Editing a minibinder against a TetR/AcrR family C-terminal domain protein

The binder covered a mostly helical surface on its target, a TetR/AcrR family transcriptional regulator C-terminal domain-containing protein from Actinomycetes. Aromatic and aliphatic side chains lay along this surface, interspersed with histidines and charged residues. The 80-residue minibinder met it mainly through its second and third helices. All structures and binding changes described here were computed by a model, and none was measured.

Target sequence: MQWSAGQVRDEQLVRLRKCLDPQRPPRPEDLERDLLALARARVALMTDFRDHFSLVRHIHGEAGHVPPEVLDAWQEAGPRRVSRELTVVLAALADHGLLDVHGDPAQATAHFMVLISAEIAQRSYWGVIPLSPEETDRITAVGVQTFLRAYGAAR

Starting binder: MTIEEIAELLEELIEKGDFRDEMKEELKKAVKSNREVFRDSPRPPDDDDEEGEFRYFFGYEFLEEYLVFLAKFYDHEQRR

The two are predicted to dock like this:
């Protein structure tokens, strides 16, 4: 059975670009606000799709249960593709002078994703024991602030 | 395809697949939870609901991930 990944991908790109449009970068004073809005939306997925993240943990936690080639195909279809699209966005921000990605926008994307969500995933055991909304928001905000200390353009 | 059509297809593929019981249950839970998120928002939300749009967008992404996972797993099983 075959389905069109291209149709889903095109729709995802449209929606991602509405959150942070590379063709219409924010003003420098709005950059943190807009990154935080994106980060909050991303983190909210962990609450909204708890069983998805439970599945992710299960798939990754058991050697021998899922063939490596199946894991790789899954990673390529979702997480890696999302990372590539975010990288396009962050590279565009750097081209407009809002970020300095030090010649490696993919690494900046990886750091952004880790900073906004990895502590939350670890402390909540991937959604099993959710953090309070206040703690979640604090971690996300500090993550964006830390990202901007590392990758914000000097102004 | 609509979210509901995709979810129905996924549930059929999960049941037909030769998965371990624990994996089958995790897949069923993820699809069911995804359907429940979209039950209240069967169509893309308005432009001024950025969190709703993000939720809808990634709901599609997760269902696509499951389709890829199942298709690849099924192809692997057929070659054994």
């Amino acid at each position: 059975m075959q389905w069109s990944a291209g149709q889903v991908r095109d729709e995802q790109l449209v929606r991602l670009r509405k959150c942070l449009d590379p063709q219409r970068p924010p003003r420098p004073e709005d950059l943190e606000r807009d990154l935080l809005a994106l980060a909050r939306a991303r983190v909210a997925l962990m609450t909204d799709f708890r069983d998805h993240f439970s599945l992710v943990r299960h798939i990754h936690g058991e050697a021998g249960h899922v063939p490596p080639e199946v894991l790789d195909a899954w990673q390529e279809a979702g997480p890696r593709r999302v990372s590539r699209e975010l990288t396009v966005v962050l590279a565009a921000l750097a081209d407009h002078g809002l970020l300095d990605v030090h010649g490696d926008p993919a690494q900046a994307t990886a750091h952004f994703m880790v900073l906004i969500s990895a502590e939350i995933a670890q402390r909540s055991y991937w959604g099993v024991i959710p953090l309070s909304p206040e703690e979640t928001d604090r971690i996300t905000a500090v993550g964006v602030q830390t990202f901007l200390r590392a990758y914000g353009a000097a102004r | 395809m609509t979210i509901e059509e995709i979810a129905e297809l996924l549930e059929e593929l999960i049941e037909k697949g030769d998965f371990r019981d624990e994996m089958k249950e995790e897949l069923k839970k993820a699809v069911k939870s995804n359907r429940e998120v979209f039950r209240d928002s069967p169509r893309p939300p308005d432009d001024d609901d950025e969190e709703g749009e993000f939720r809808y967008f990634f709901g599609y992404e997760f269902l696509e991930e499951y389709l890829v996972f199942l298709a690849k797993f099924y192809d692997h099983e057929q070659r054994r």

At the start, binder helix 2 lay against target Phe49, Asp51, Leu55 and His58, while helix 3 reached from target Arg15 and Leu45 across to Val70 and Trp74. Each variant was made from the best design so far, called the template, and compared with it. Edits always refer to the binder.

N34G+D46P+E61Q gave higher predicted affinity and became the template. In helix 3, Glu61 had only grazed the target, whereas Gln61 hydrogen-bonded to target Arg81. Gly34 gave up the asparagine's contact with target Phe49, and loop position 46 made no lasting contact before or after. The new hydrogen bond may have helped, as may a loop stiffened by proline, but the edits were not tested separately.

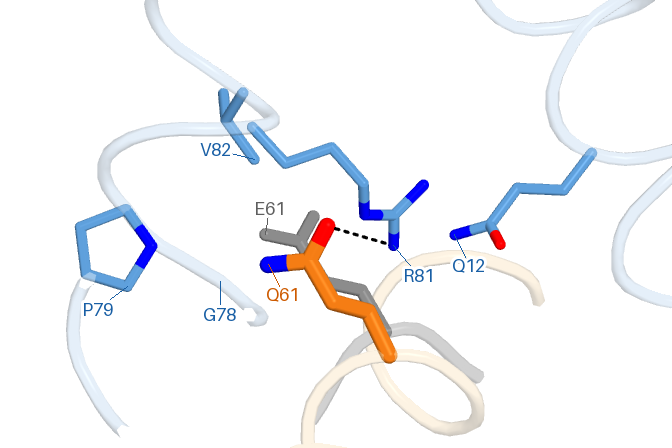
E61Q near target Gly78, Arg81 and Val82, with the old side chain in gray, the new one in orange and target residues in blue. Throughout, dashed lines are the polar contacts of just the one model drawn; the discussion ignores those that don't recur across predictions.

With L27F+R55K+F57H, predicted affinity was higher again, and all three edits were kept. Phe27 rested on target Leu55 as the leucine had, and Lys55 stayed against target Asp48 and Phe49. His57 retained only target Arg15 from the phenylalanine's partners, losing Val8, Glu11 and Gln12. Binder Met23 gained contact with target Glu62, while binder Asp47 lost a salt bridge to target Arg15. A larger ring may cover Leu55 better, but the contact changes were mostly losses and do not readily explain the gain.

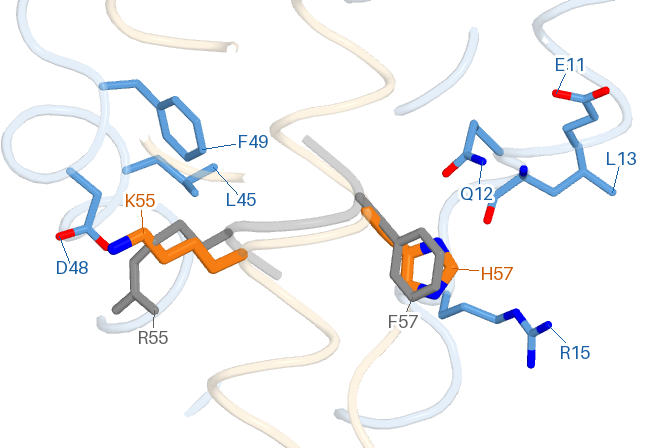
F57H and R55K with target Glu11, Gln12, Arg15, Asp48 and Phe49.

E26R alone made predicted affinity far lower. Glu26, in helix 2, had hydrogen-bonded to target Ser54 and leaned on Leu55 and His58. With arginine there, the model found no reliable way to place the binder, suggesting that a long, positive side chain suits this site poorly.

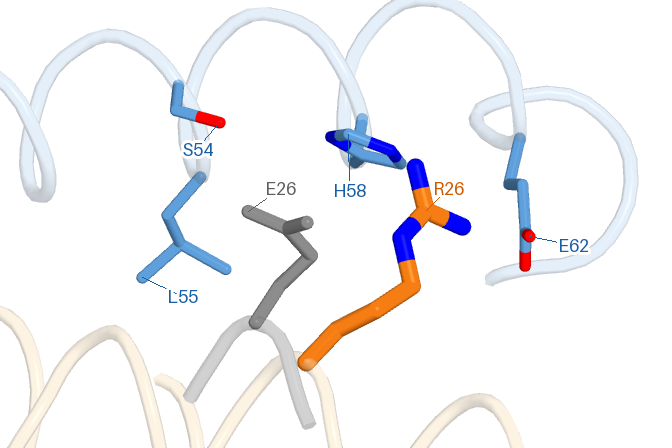
E26R overlaid on the template's pose, beside target Ser54, Leu55 and His58.

K29R+F54R+Q61D also had far lower predicted affinity, and no convincing complex emerged. Lys29 and Gln61 made only light contact in this template, but Phe54 had nestled against target Cys19, Ala41, Arg42 and Leu45. Putting a positive charge into that largely nonpolar patch, beside an arginine, is a plausible cause, although the other edits may have contributed.

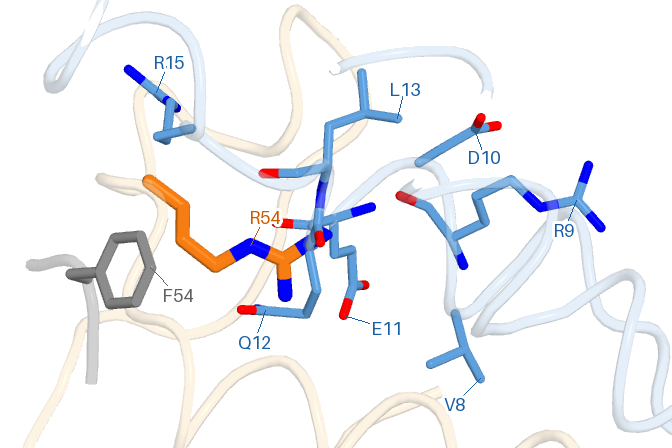
F54R overlaid on the template's pose, with target Val8, Glu11, Gln12 and Arg15.

For F27L+L67K+A71V, predicted affinity was much lower, and the binder's placement became uncertain. F27L merely restored the starting residue opposite target Leu55. Binder Leu67 and Ala71 had both touched target Trp3, so a charged lysine and a branched valine, which is less suited to helices, may have disturbed that contact or helix 3 itself.

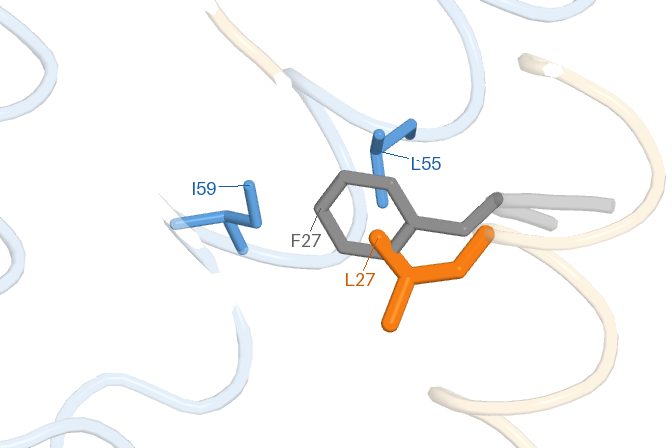
F27L beside target Leu55 and Ile59.

M23K+E50L+V68A+F69Y came out far lower in predicted affinity, with the binder shifted on the target. Tyr69 kept the phenylalanine's contacts with target Ile59, Val66, Val70 and Trp74, reached Leu55 and hydrogen-bonded to His58. Leu50 also found new partners in target Cys19, Asp34 and Ala37. However, Lys23 lost the methionine's contacts with target Ile59 and Glu62, Ala68 scarcely reached target Ala73 and Ala77, and the salt bridge from binder Arg20 to target Glu62 disappeared. The added contacts apparently could not make up for the disturbed ones.

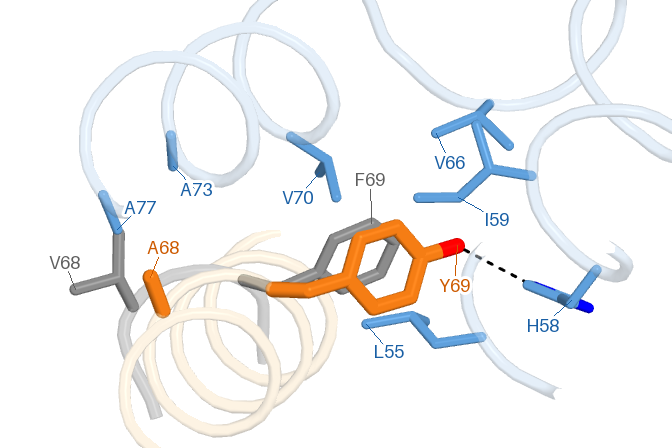
F69Y and V68A among target His58, Ile59, Val66, Val70, Ala73 and Ala77.

Predicted affinity was lower for T2Q+E26K+F62Y+F69L. Leu69 still met target Val70 and Trp74 but fell short of Ile59 and Val66, and Tyr62 lost the contact with target Phe53. Lys26 preserved the glutamate's contacts despite reversing its charge, and position 2 stayed off the interface. Binder Arg20 and Met23 both let go of target Glu62. Thinner hydrophobic packing is one likely contributor, and the positive charge at 26 could be another.

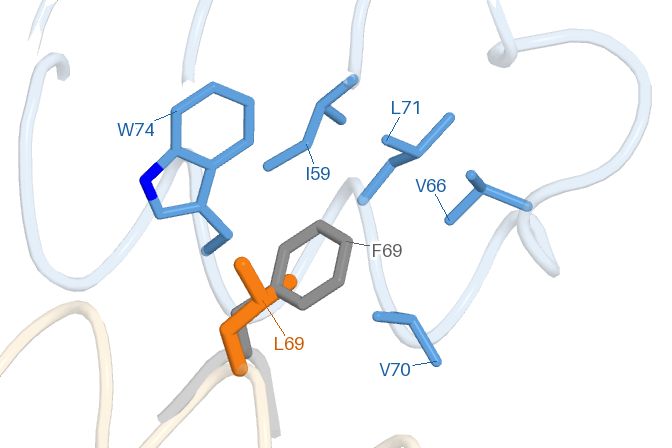
F69L with target Ile59, Val66, Val70 and Trp74.

E26Y+E50L+F58R+E65N had higher predicted affinity and replaced the template. Tyr26 lay across target Ser54, Leu55 and His58 without the former hydrogen bond, and Leu50 reached target Cys19 where the glutamate had no stable partner. Arg58 kept the contact with target Leu45 and added Val82 and a salt bridge to Glu85, though it sat near the like-charged Arg42. Asn65 touched target Trp74 and Ala77, giving up the glutamate's hydrogen bond to Trp74. Binder His57 and Gln61 also gained hydrogen bonds to target Glu85. Either the added nonpolar contact or this polar network could account for the improvement.

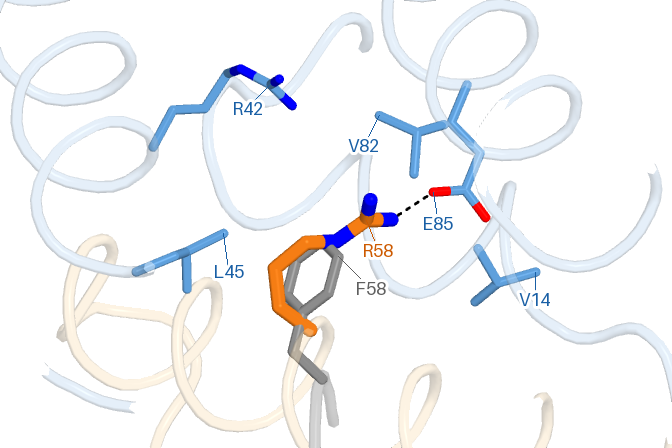
F58R near target Arg42, Leu45, Val82 and Glu85.

E22Y+S33P+E53I+F54R left predicted affinity far lower and yielded no dependable bound structure. Binder Glu22 had touched target His58, and Glu53 had only skimmed the surface. The other two edits look more disruptive: proline removed the serine that hydrogen-bonded to target Asp51 and could distort helix 2, while arginine again displaced Phe54 from its patch around target Ala41 and Leu45. Both variants containing F54R fared badly, though neither isolated it.

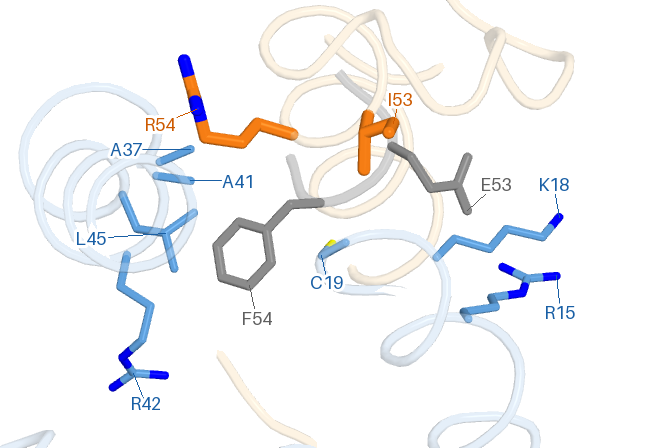
F54R and E53I overlaid on the template's pose, with target Arg15, Cys19, Ala41, Arg42 and Leu45.

The single edit D47S gave much lower predicted affinity. In this template, the loop residue Asp47 formed a salt bridge with target Lys18, and the short, neutral serine held no lasting contact. Binder His57 also lost its hydrogen bond to target Glu85, and Lys55 its contact with target Phe49. The charge pair may have helped seat the nearby end of helix 3.

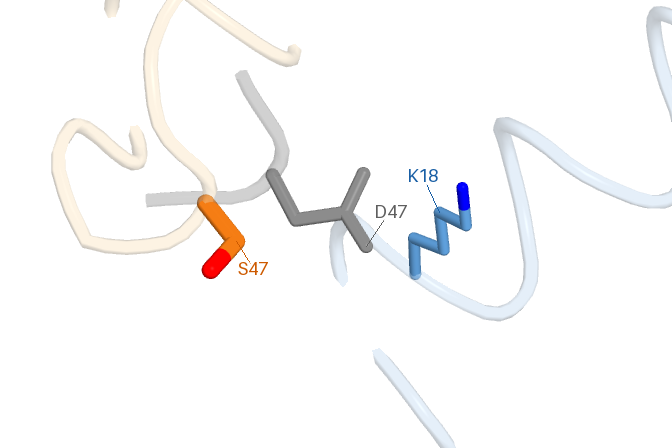
D47S beside target Lys18.

E53Q+Y56E+V68F was far lower in predicted affinity too, with no well-defined binding mode. Binder Glu53 and Tyr56 had only brushed the target around Arg15, whereas Val68 fitted against target Ala73 and Ala77. Alanines let helices approach closely, so a phenylalanine may have been too bulky for the gap.

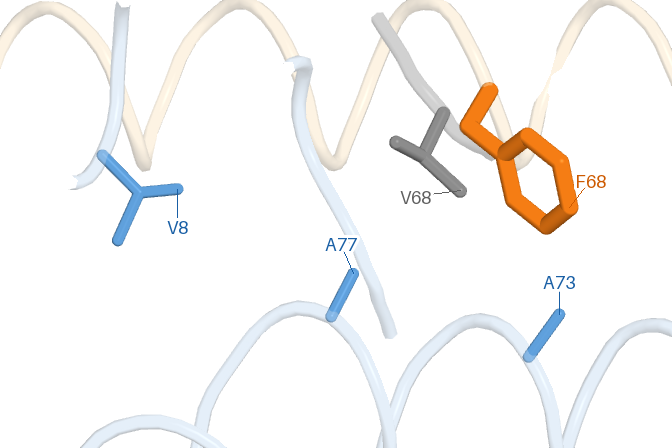
V68F with target Val8, Ala73 and Ala77.

After E51F, predicted affinity was far lower. Glu51 had made only glancing contact with target Ala37, and the phenylalanine found no consistent partner. The binder moved, and its His57 and Gln61 both lost their hydrogen bonds to target Glu85. That loss may explain the drop, but the local contacts do not show why the binder moved.

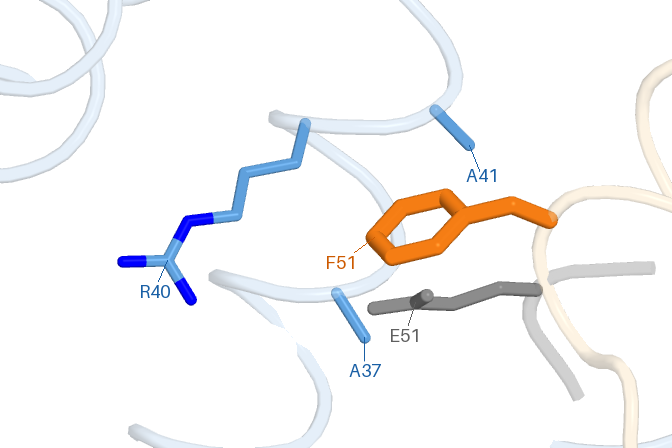
E51F near target Ala37, Arg40 and Ala41.

K29Y+L50I+D75G produced much lower predicted affinity, and the model could not settle on a complex. Binder Lys29 had rested on target Asp51 and Leu50 on target Cys19, while Asp75 had no regular partner. Removing a positive charge beside an aspartate may have hurt, and isoleucine and glycine could both have weakened helix 3.

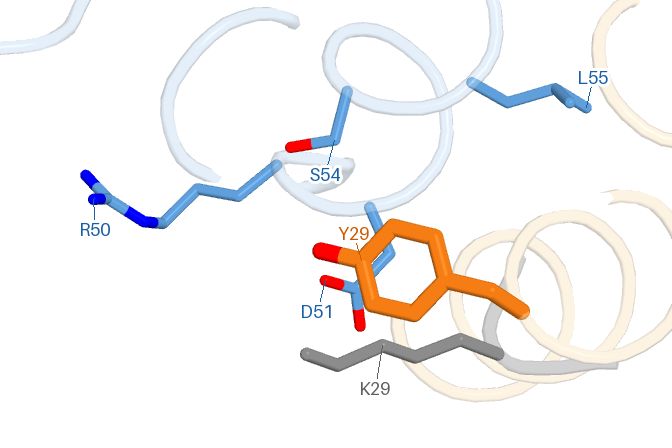
K29Y overlaid on the template's pose, beside target Arg50, Asp51 and Ser54.

Y56M+E64S+R79I likewise brought far lower predicted affinity and an unresolved placement. Tyr56 had been marginal at the interface, but the other edits each removed a salt bridge, from binder Glu64 to target Arg81 and from binder Arg79 to target Glu69. Losing these pairs is the simplest explanation, although their separate value is unknown.

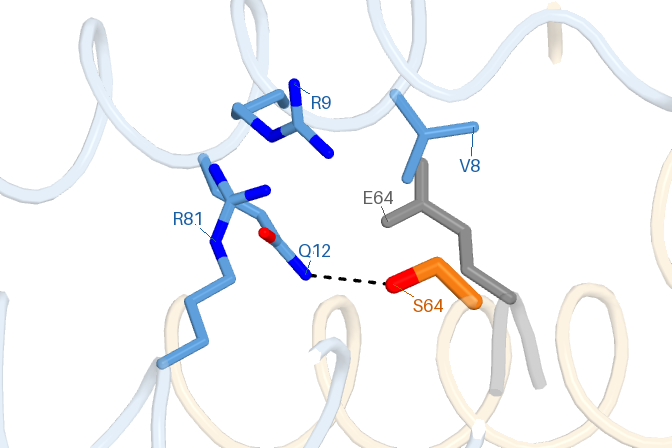
E64S with target Val8, Arg9, Gln12 and Arg81.

R58A left predicted affinity essentially unchanged, so the template kept Arg58. Alanine still touched target Leu45 but lost Val82 and the salt bridge to Glu85, while also removing the charge near target Arg42. The attraction and repulsion may have roughly cancelled. This suggests that the earlier gain from E26Y+E50L+F58R+E65N did not depend on the arginine's salt bridge.

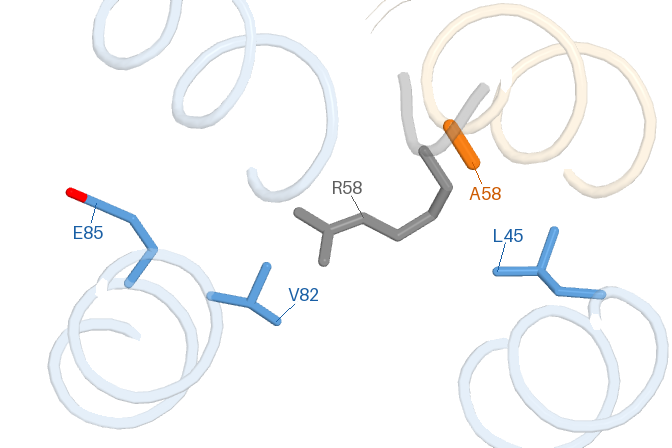
R58A beside target Leu45, Val82 and Glu85.

F38L gave higher predicted affinity and was carried forward. Phe38, in helix 2, had pressed against target Phe49, which the smaller leucine hardly reached, and binder Leu50 gained contact with target Ala37. Less bulk may have let the helices settle more comfortably, though the contacts alone do not establish this.

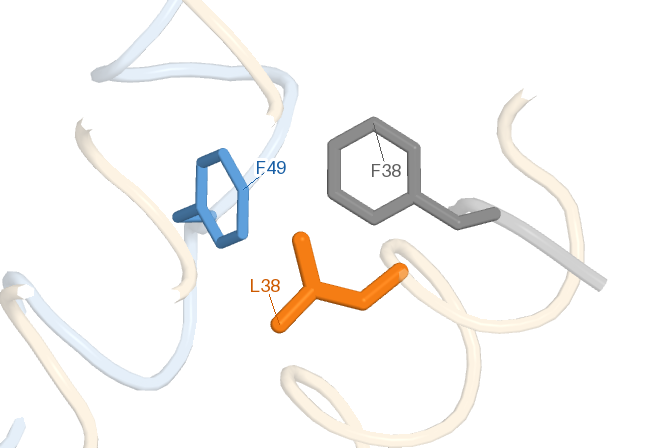
F38L next to target Phe49.

That variant was the best overall, with far higher predicted affinity than the start and a confidently modelled interface. It carried E26Y+L27F+N34G+F38L+D46P+E50L+R55K+F57H+F58R+E61Q+E65N.

Final binder: MTIEEIAELLEELIEKGDFRDEMKEYFKKAVKSGREVLRDSPRPPPDDDLEGEFKYHRGYQFLENYLVFLAKFYDHEQRR

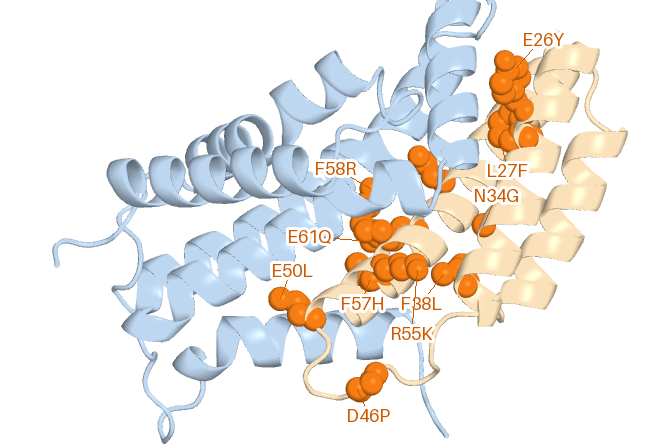
The whole final complex, with the target in pale blue, the binder in pale orange and side chains that differ from the start as orange spheres.

Against this target, the predictions favored a hydrophobic binder face with side chains sized to each patch. On helix 3, that meant Phe54 against target Leu38 and Ala41, Phe62 and Tyr66 around target His52, a compact Val68 opposite target Ala73 and Ala77, and Phe69 spanning target Ile59, Val66, Val70 and Trp74. On helix 2, they favored aromatics at 26 and 27 over target Leu55, and leucine rather than phenylalanine at 38. Of these preferences, only the last was isolated by a single edit.

Around that face, the predictions favored complementary polar groups: aspartate at binder 47, glutamate retained at 51, hydrogen-bonding residues at 57 and 61 facing target Glu85, and probably an acid at 64 and a base at 79 for target Arg81 and Glu69. Position 58 accepted either arginine or alanine. They disfavored arginine at 26, serine at 47 and phenylalanine at 51. On the weaker evidence of combined edits, they also argued against positive charge at 23, 54 or 67, extra bulk at 68, replacing Phe69, and placing proline at 33 or glycine at 75.